# Nanobody replacements against holo-[acyl-carrier-protein] synthase

Target, holo-[acyl-carrier-protein] synthase from Lactobacillaceae: MIKGLGVDIAEIDRVRKIYGKHPKFVDKILNPDEIEVFDSLNTEKQKMTYLTGRFSSKESFTKAMGTGLGKIGFHDLSILNHPSGQPYIKTDIFDGNIQISISDTDELVITEVIIEEE

Starting binder, a 121-residue nanobody (VHH): QVQLVESGGGMVQPGGSLRLSCAASGFTIFSYMMSWVRRAPGKGPEWVSYIIASVDITDYADSVKGRFTISRDNAKNTLYLQMNSLKPEDTALYYCARSLSLLLRGVFDIWGQGTQVTVSS

Backbone model:
């Protein structure tokens, strides 16, 4: 049974501006396993798209849960990739099924999270 | 039941200070990007400042940078704007606003009614 759905749209340029002024932004949003991926990316554009996607995905998750940020922190969730490239959410705060999709253009990232309870 | 209520406006001489408050109810300001926007007489809205409380990030329009400070008190669910070294061009109706998304500029879904700030000799 679908318990919730969250969708978010984020501007990559806004994240780029925030990161440029506040480099600690990465540490506030990403867990160590996500930072490892972020650091491995070859271009600033790839880094900013990644960071935007992870921030947006975590927002979409909190919308799906109906709680918003506060009860759920950025470090409660890691958005990682299977070897296939498909994203998934690693978390201990929800035991049901979590589906995630991330799409981007040069300017925007769109994220969607569906949560299901068994 | 979601509401923003501004207060703390008034008349002040150039060089003076005021502190605006924005009390939020029906939602937690920690979870949103919150902004101050002002409208001078005969002009359209001008963004002043924002705060993203969940990551403790702030930013300011160039016209107010160094003079204005945005802050919040999560326990009181209240947003603040400390305005120092006020100038006549700061005269405006000041609104607090909640952004629809943390990372999408210029799209606000909840506004207060505003508080008037008048800076004159």
């Amino acid at each position: 049974m679908i318990k919730g759905l969250g969708v978010d749209i984020a501007e990559i340029d806004r994240v780029r501006k925030i990161y440029g002024k506040h480099p600690k932004f990465v540490d506030k949003i990403l867990n160590p396993d996500e930072i490892e991926v972020f650091d491995s990316l070859n271009t600033e554009k790839q880094k900013m798209t990644y960071l935007t996607g992870r921030f947006s995905s975590k927002e979409s998750f909190t919308k799906a849960m109906g709680t918003g940020l506060g009860k759920i922190g950025f470090h409660d969730l890691s958005i990682l990739n299977h070897p296939s490239g498909q994203p998934y959410i690693k978390t201990d705060i929800f035991d049901g099924n979590i589906q995630i999709s991330i799409s981007d253009t040069d300017e925007l990232v769109i994220t969607e999270v569906i949560i299901e309870e068994e | 039941q979601v509401q923003l209520v501004e207060s703390g406006g008034g008349m002040v001489q150039p060089g003076g200070s005021l502190r605006l408050s924005c009390a939020a109810s029906g939602f937690t300001i920690f979870s949103y990007m919150m902004s101050w926007v002002r409208r001078a007489p005969g002009k359209g809205p001008e963004w002043v400042s924002y705060i993203i409380a969940s990551v403790d990030i702030t930013d300011y329009a160039d016209s107010v940078k160094g003079r204005f400070t945005i802050s919040r008190d999560n326990a009181k669910n209240t947003l603040y704007l400390q305005m120092n070294s006020l100038k006549p061009e700061d005269t405006a109706l000041y609104y607090c606003a909640r952004s629809l998304s943390l990372l999408l500029r210029g799209v606000f879904d909840i506004w207060g009614q505003g508080t008037q700030v008048t800076v004159s000799s």

The site combined a basic helix (target R14, K17 and K21), a strand (target D8 to E11), a hydrophobic patch (target F25, F55 and F74) and a loop (target T67 to G70). At the start, the binder's CDR1 reached the loop and helix, CDR2 stretched from the loop across the patch to the helix, and CDR3 lay along the strand.

All structures and binding effects described here were inferred by computation, not observed in experiments. Numbering is sequential along each chain and follows no antibody scheme. Each mutant was made from, and compared with, the best design so far, called the reference. Residues belong to the binder unless marked as the target's.

## 1. D59S

D59 in CDR2 lay against target K21 and formed a salt bridge with it. Our model suggested that D59S hindered recognition of the target. The mutant had no reliable pose, but the lost negative charge beside a basic helix was a likely cause.

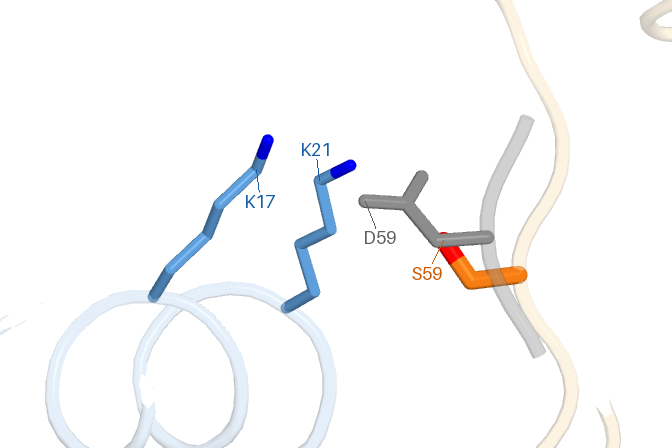
D59S with target K17 and K21, showing the old side chain in gray, the new one in orange and target residues in blue. Each close-up shows one of several predicted models, with close polar atoms joined by dashes; the text goes by what most predictions agree on, which may be fewer bonds.

## 2. S54T

S54 in CDR2 rested on target L69. The predicted annotation for S54T was affinity-reducing. The complex could not be modelled with confidence, so no contacts explained the cost of the added methyl group.

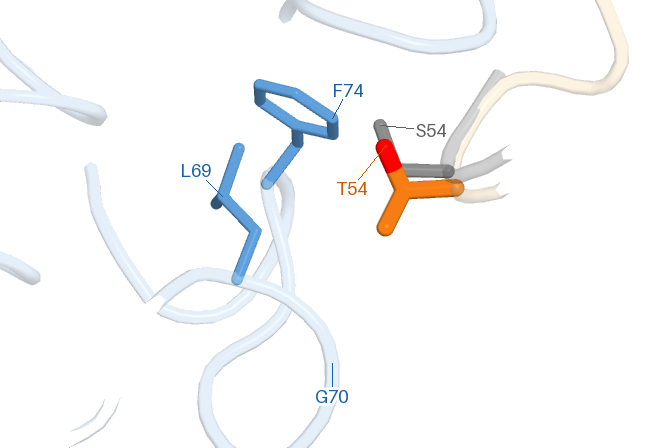
S54T with target L69, G70 and F74.

## 3. S101R and L103Y

In CDR3, S101 hydrogen-bonded to target D8 and the backbone of target I9. L103 touched target A10, R14, V15 and F55 and shared a backbone hydrogen bond with target E11. Within the binder, S101R and L103Y together decreased predicted affinity. No dependable pose emerged. Either larger side chain may have crowded the close approach to the strand.

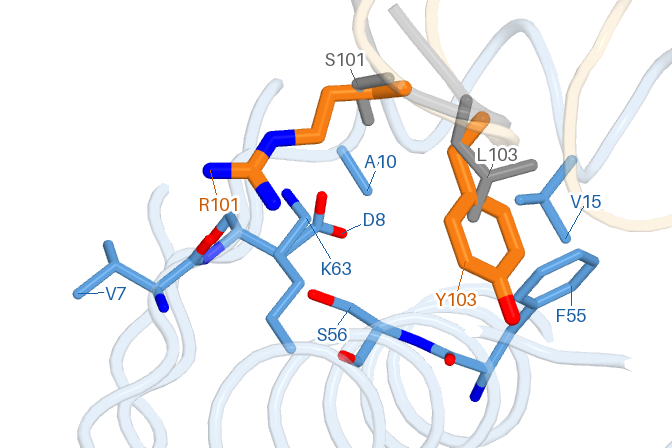
S101R and L103Y laid onto the reference pose, with target D8, A10, V15 and F55.

## 4. L102M and R105P

In CDR3, L102 contacted target F55 and E59, while R105 lay against the like-charged target R14. For the binder in complex with the target, L102M with R105P was predicted to be affinity-enhancing, and this mutant became the reference.

M102 kept both contacts, reached target L69 and added a hydrogen bond from its backbone to target E59. P105 rested on target E11 and R14. Methionine's longer reach and relief of charge repulsion were both plausible contributors, though neither was tested alone.

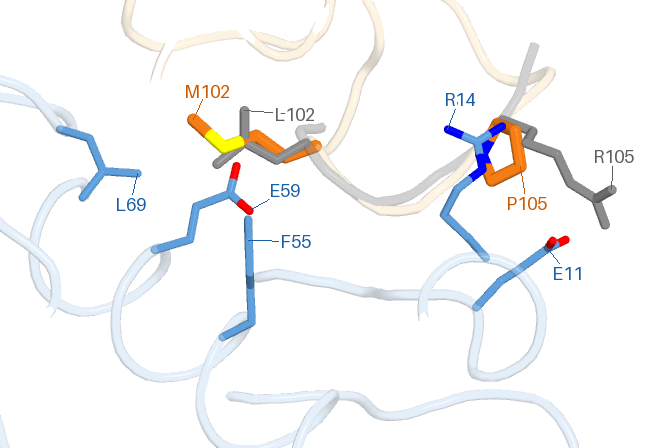
L102M and R105P with target E11, R14, F55, E59 and L69.

## 5. S54P and M102L

S54 touched target L69, and M102 spanned target F55, E59 and L69. Compared with the reference, S54P plus M102L produced far looser predicted binding, with no trustworthy pose. Proline may have distorted CDR2, and the return to leucine may have given up methionine's extra contacts.

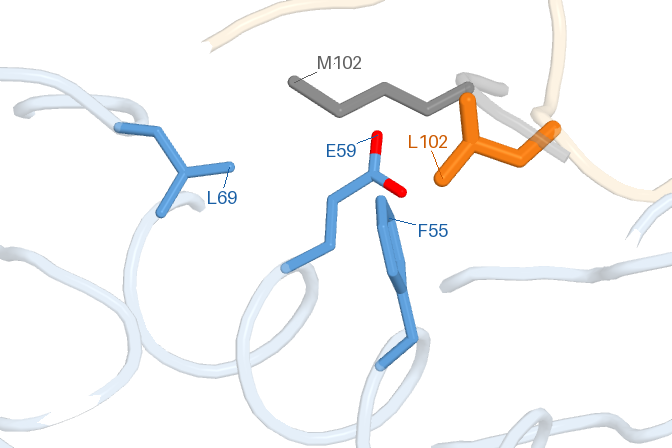
M102L laid onto the reference pose, with target F55, E59 and L69.

## 6. S101M

S101 made hydrogen bonds to target D8 and the backbone of target I9. With S101M in place, the target was predicted to be engaged less well than by the reference. Methionine leaned on target D8 without either bond, and the bond from M102 to target E59 also disappeared. A small polar side chain appeared to suit this spot better than a greasy one.

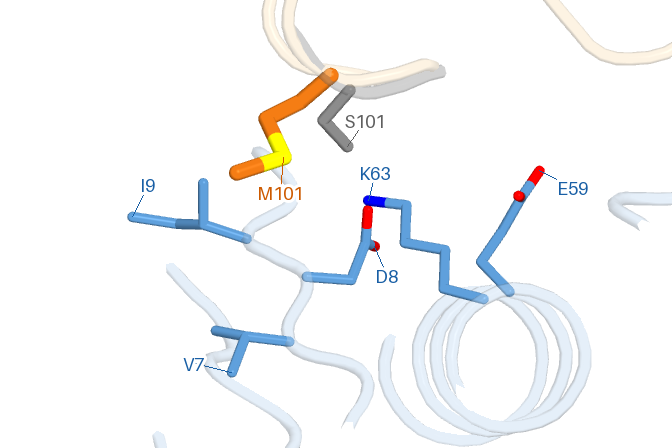
S101M with target D8, I9 and E59.

## 7. M33Q and S54L

M33 in CDR1 only grazed target R14, and S54 sat against target L69. Our model suggested that M33Q with S54L hindered recognition of the target. The mutant could not be placed reliably. Leucine may have been too long for the space beside the loop, but its effect could not be separated from glutamine's.

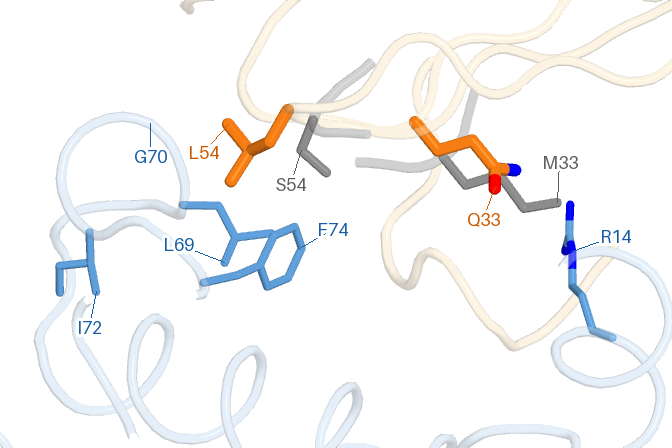
M33Q and S54L with target R14, L69, G70 and F74.

## 8. S54V and F108Y

S54 contacted target L69, whereas F108 in CDR3 had no lasting target contact. The predicted annotation for S54V with F108Y was affinity-enhancing, and both replacements were carried forward.

V54 touched target F74 as well as target L69, although F30 lost contact with the latter. Y108 made no consistent contact. Valine resembles the threonine of mutant 2 in shape, so a branched side chain may have fitted here only when wholly nonpolar. An indirect contribution from Y108 remained possible.

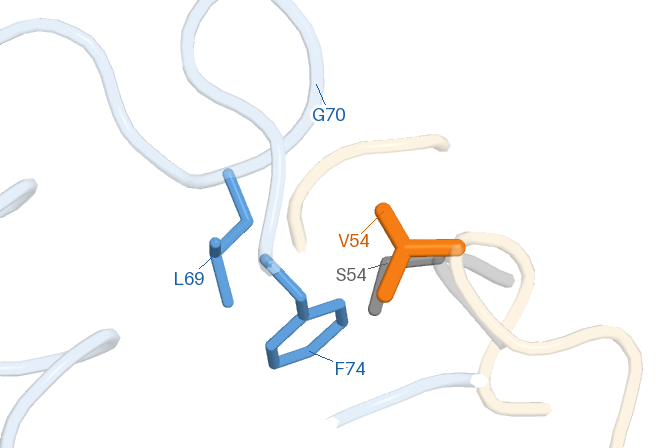
S54V with target L69, G70 and F74.

## 9. S101N and L103I

S101 hydrogen-bonded to target D8 and I9. L103 nestled among target A10, V15 and F55, its backbone bonded to that of target E11. Within the binder, S101N and L103I greatly decreased predicted affinity.

The pose shifted. N101 kept only the bond to target I9, while I103 touched target F55 and F74 and lost its backbone bond. L104 and P105 gained contacts, but V55 left target F25 and M102 left target F55. Even these conservative replacements apparently upset the alignment of CDR3 with the strand.

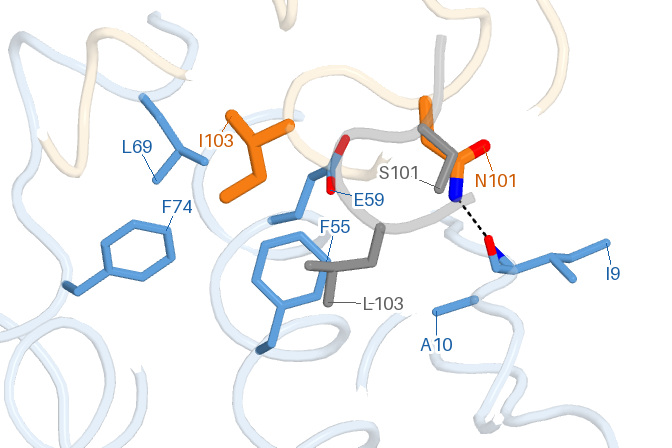
S101N and L103I with target I9, A10, F55 and F74, the reference binder laid onto the new pose.

## 10. F30T and L100K

F30 in CDR1 covered target G70, and L100 in CDR3 just brushed target K63. In the complex, F30T with L100K was predicted to be strongly affinity-reducing. No credible pose was found. Loss of the aromatic ring over glycine, a new positive charge near target K63, or both could have been responsible.

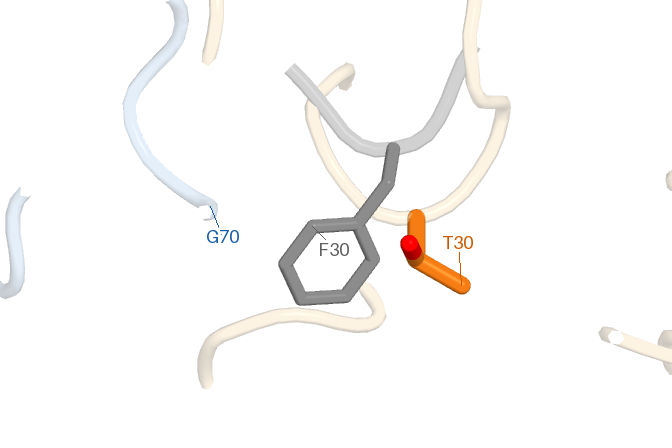
F30T with target G70.

## 11. S31Y and D59W

S31 in CDR1 touched target G68 and hydrogen-bonded to the backbone of target L69. D59 formed a salt bridge with target K21. Relative to the reference, S31Y plus D59W produced much looser computed binding. The pose was uncertain, but the bulky rings probably sacrificed polar interactions at both the loop and the helix.

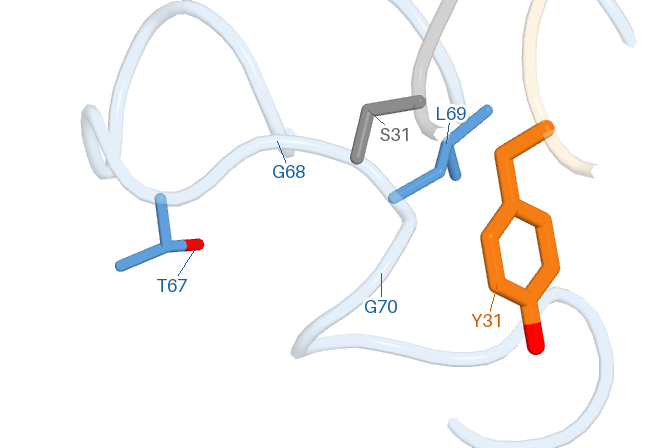
S31Y with target T67, G68, L69 and G70.

## 12. D59W

This replacement changed only D59, the salt-bridge partner of target K21. With D59W in place, the modelled binder engaged the target worse than the reference did. Tryptophan lay against target K17 and K21 but could not pair with their charges. Since both small and large neutral residues fared worse here, the negative charge was probably what mattered.

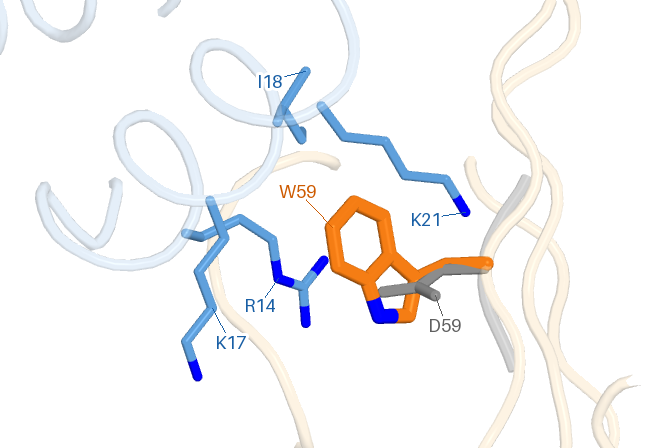
D59W with target R14, K17, I18 and K21.

## 13. M33E

In the reference, M33 had no persistent contact with the target. Our model suggested that M33E greatly enhanced recognition, and the mutant became the new reference.

E33 formed a salt bridge with target R14. L103 also gained contact with that arginine while leaving target A10, and S101 lost its bond to target I9. The new charge pair seemingly outweighed those losses.

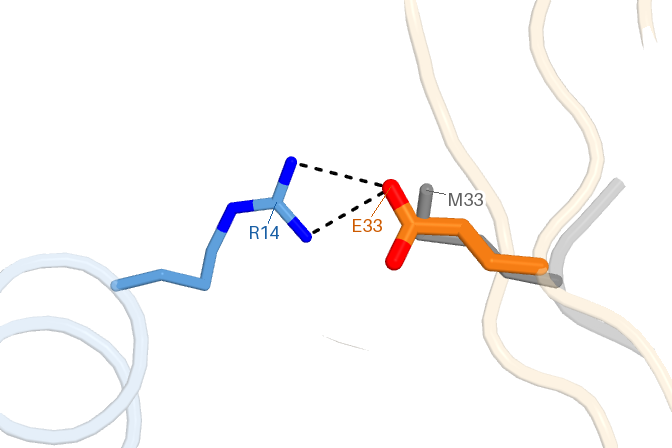
M33E with target R14.

## 14. E33L

E33 was paired with target R14. The predicted annotation for E33L was strongly affinity-reducing. Leucine found no stable contact and the pose moved, breaking a salt bridge from D59 to target K17 and the bond from S101 to target D8, although S31 gained a bond to target G70. The glutamate may therefore have helped to orient the whole binder.

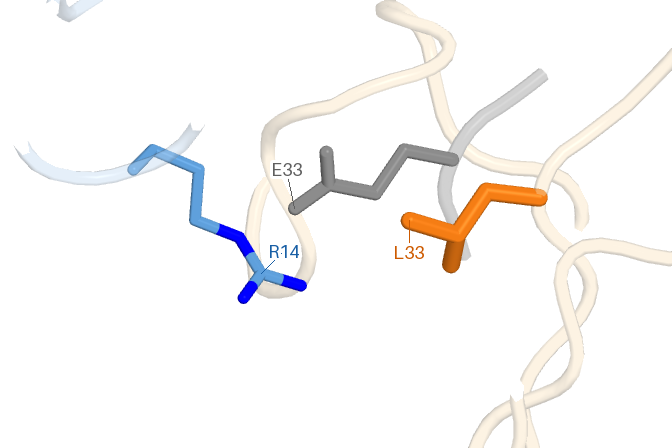
E33L with target R14.

## 15. L104N

L104 in CDR3 rested on target I9. Within the binder, the L104N change sharply decreased predicted affinity. N104 gave up that contact and hydrogen-bonded through its backbone to target R14. L103 exchanged target V15 for target I18, P105 no longer lay against target R14, and framework K65 approached the like-charged target K17. Leucine's hydrophobic contact probably helped to seat the neighboring residues.

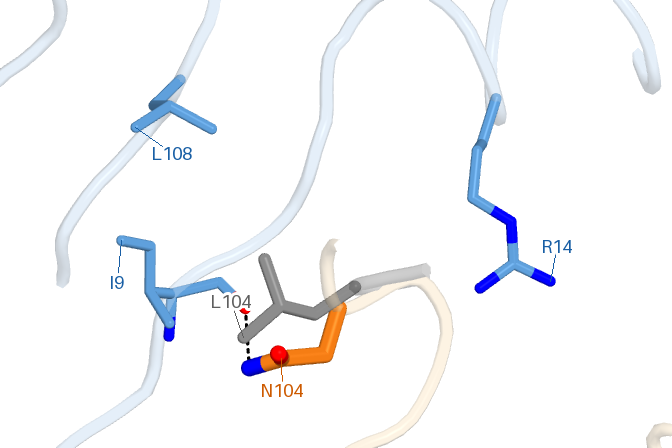
L104N with target I9, R14 and L108.

## 16. L100Q

L100 made only glancing contact with target K63. For the bound nanobody, L100Q was predicted to be roughly affinity-neutral, and it was not kept. Glutamine touched the same lysine just as lightly, suggesting that this side chain contributed little.

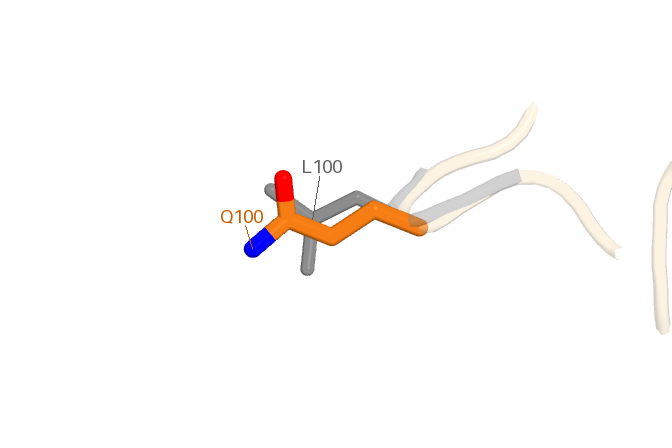
L100Q, with no target residue close enough to draw.

## 17. T28D

T28 in CDR1 had no regular partner on the target. Compared with the reference, T28D produced about equivalent predicted binding, so threonine stayed. Aspartate also found no partner, and its charge was presumably too remote from the basic residues to help.

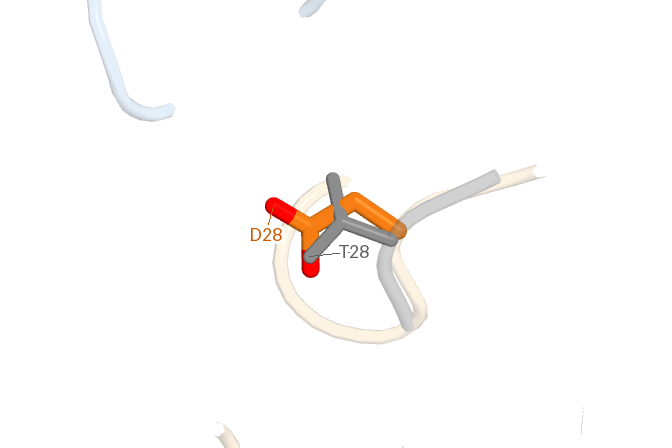
T28D, with no target residue near enough to show.

## 18. F30W and V55N

F30 lay over target G70. V55 in CDR2 contacted target F25, K28 and F74, with a hydrogen bond from its backbone to the lysine. With F30W and V55N in place, predicted engagement of the target was far worse than for the reference.

W30 still covered target G70, but N55 lost both phenylalanines and the hydrogen bond. V54 left target L69 for target F25, I29 and F55, and CDR3 lost packing against target E59 and V15. A polar amide on the hydrophobic patch was the likelier cause, though V55N was not tested alone.

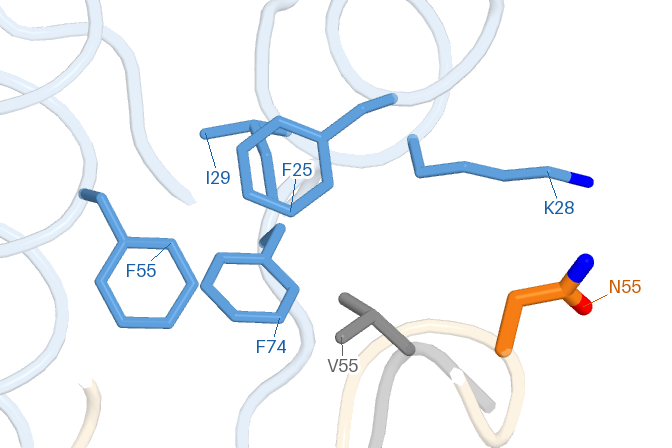
V55N with target F25, K28, I29, F55 and F74.

## 19. S31N and E33M

S31 hydrogen-bonded to the backbone of target L69, and E33 formed its salt bridge with target R14. Our model suggested that S31N with E33M severely hindered recognition.

N31 bonded to the backbone of target G70 instead, and M33 merely touched the arginine. V54 lost target L69, while CDR3 regained contacts with target I9 and A10. Loss of the salt bridge fitted mutants 13 and 14 as an explanation, although S31N may have added to the cost.

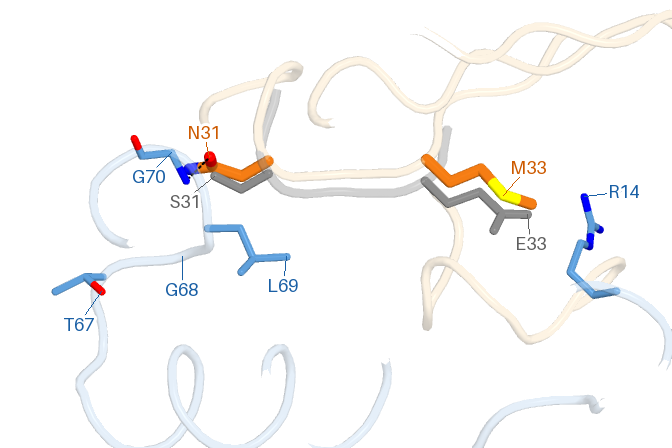
S31N and E33M with target R14, G68, L69 and G70.

## The best design

Mutant 13 ranked best overall, carrying M33E, S54V, L102M, R105P and F108Y. Its predicted binding was far better than that of the starting binder, and its interface was modelled with confidence.

Final sequence: QVQLVESGGGMVQPGGSLRLSCAASGFTIFSYEMSWVRRAPGKGPEWVSYIIAVVDITDYADSVKGRFTISRDNAKNTLYLQMNSLKPEDTALYYCARSLSMLLPGVYDIWGQGTQVTVSS

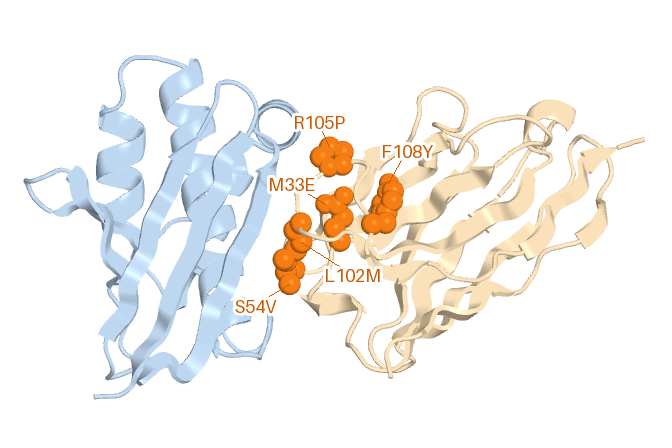
The whole final complex, with the target in pale blue, the binder in pale orange and side chains that differ from the start as orange spheres.

## What this target wants from a binder

The predictions favored acidic residues facing the basic helix: E33 for target R14, and D59 for target K17 and K21. Single replacements supported both. Placement mattered, since an acid without a partner at position 28 changed little.

Along the strand, they favored a small hydrogen-bonding serine at 101 and leucines at 103 and 104, with the backbone of L103 bonded to target E11. Flexible, hydrophobic M102 and uncharged P105 were favored as a pair. On the hydrophobic patch, compact valines at 54 and 55 fared best, as did aromatic F30 and small, polar S31 against the loop, though these preferences rested largely on paired replacements. Position 100 tolerated glutamine, and the role of Y108 remained unresolved.

The predictions argued against neutral residues at 33 or 59, a larger side chain at 101, threonine at 54 and a polar residue at 104. Less directly, they discouraged a polar residue at 55, reshaping L103 and placing positive charge beside target R14 or K63.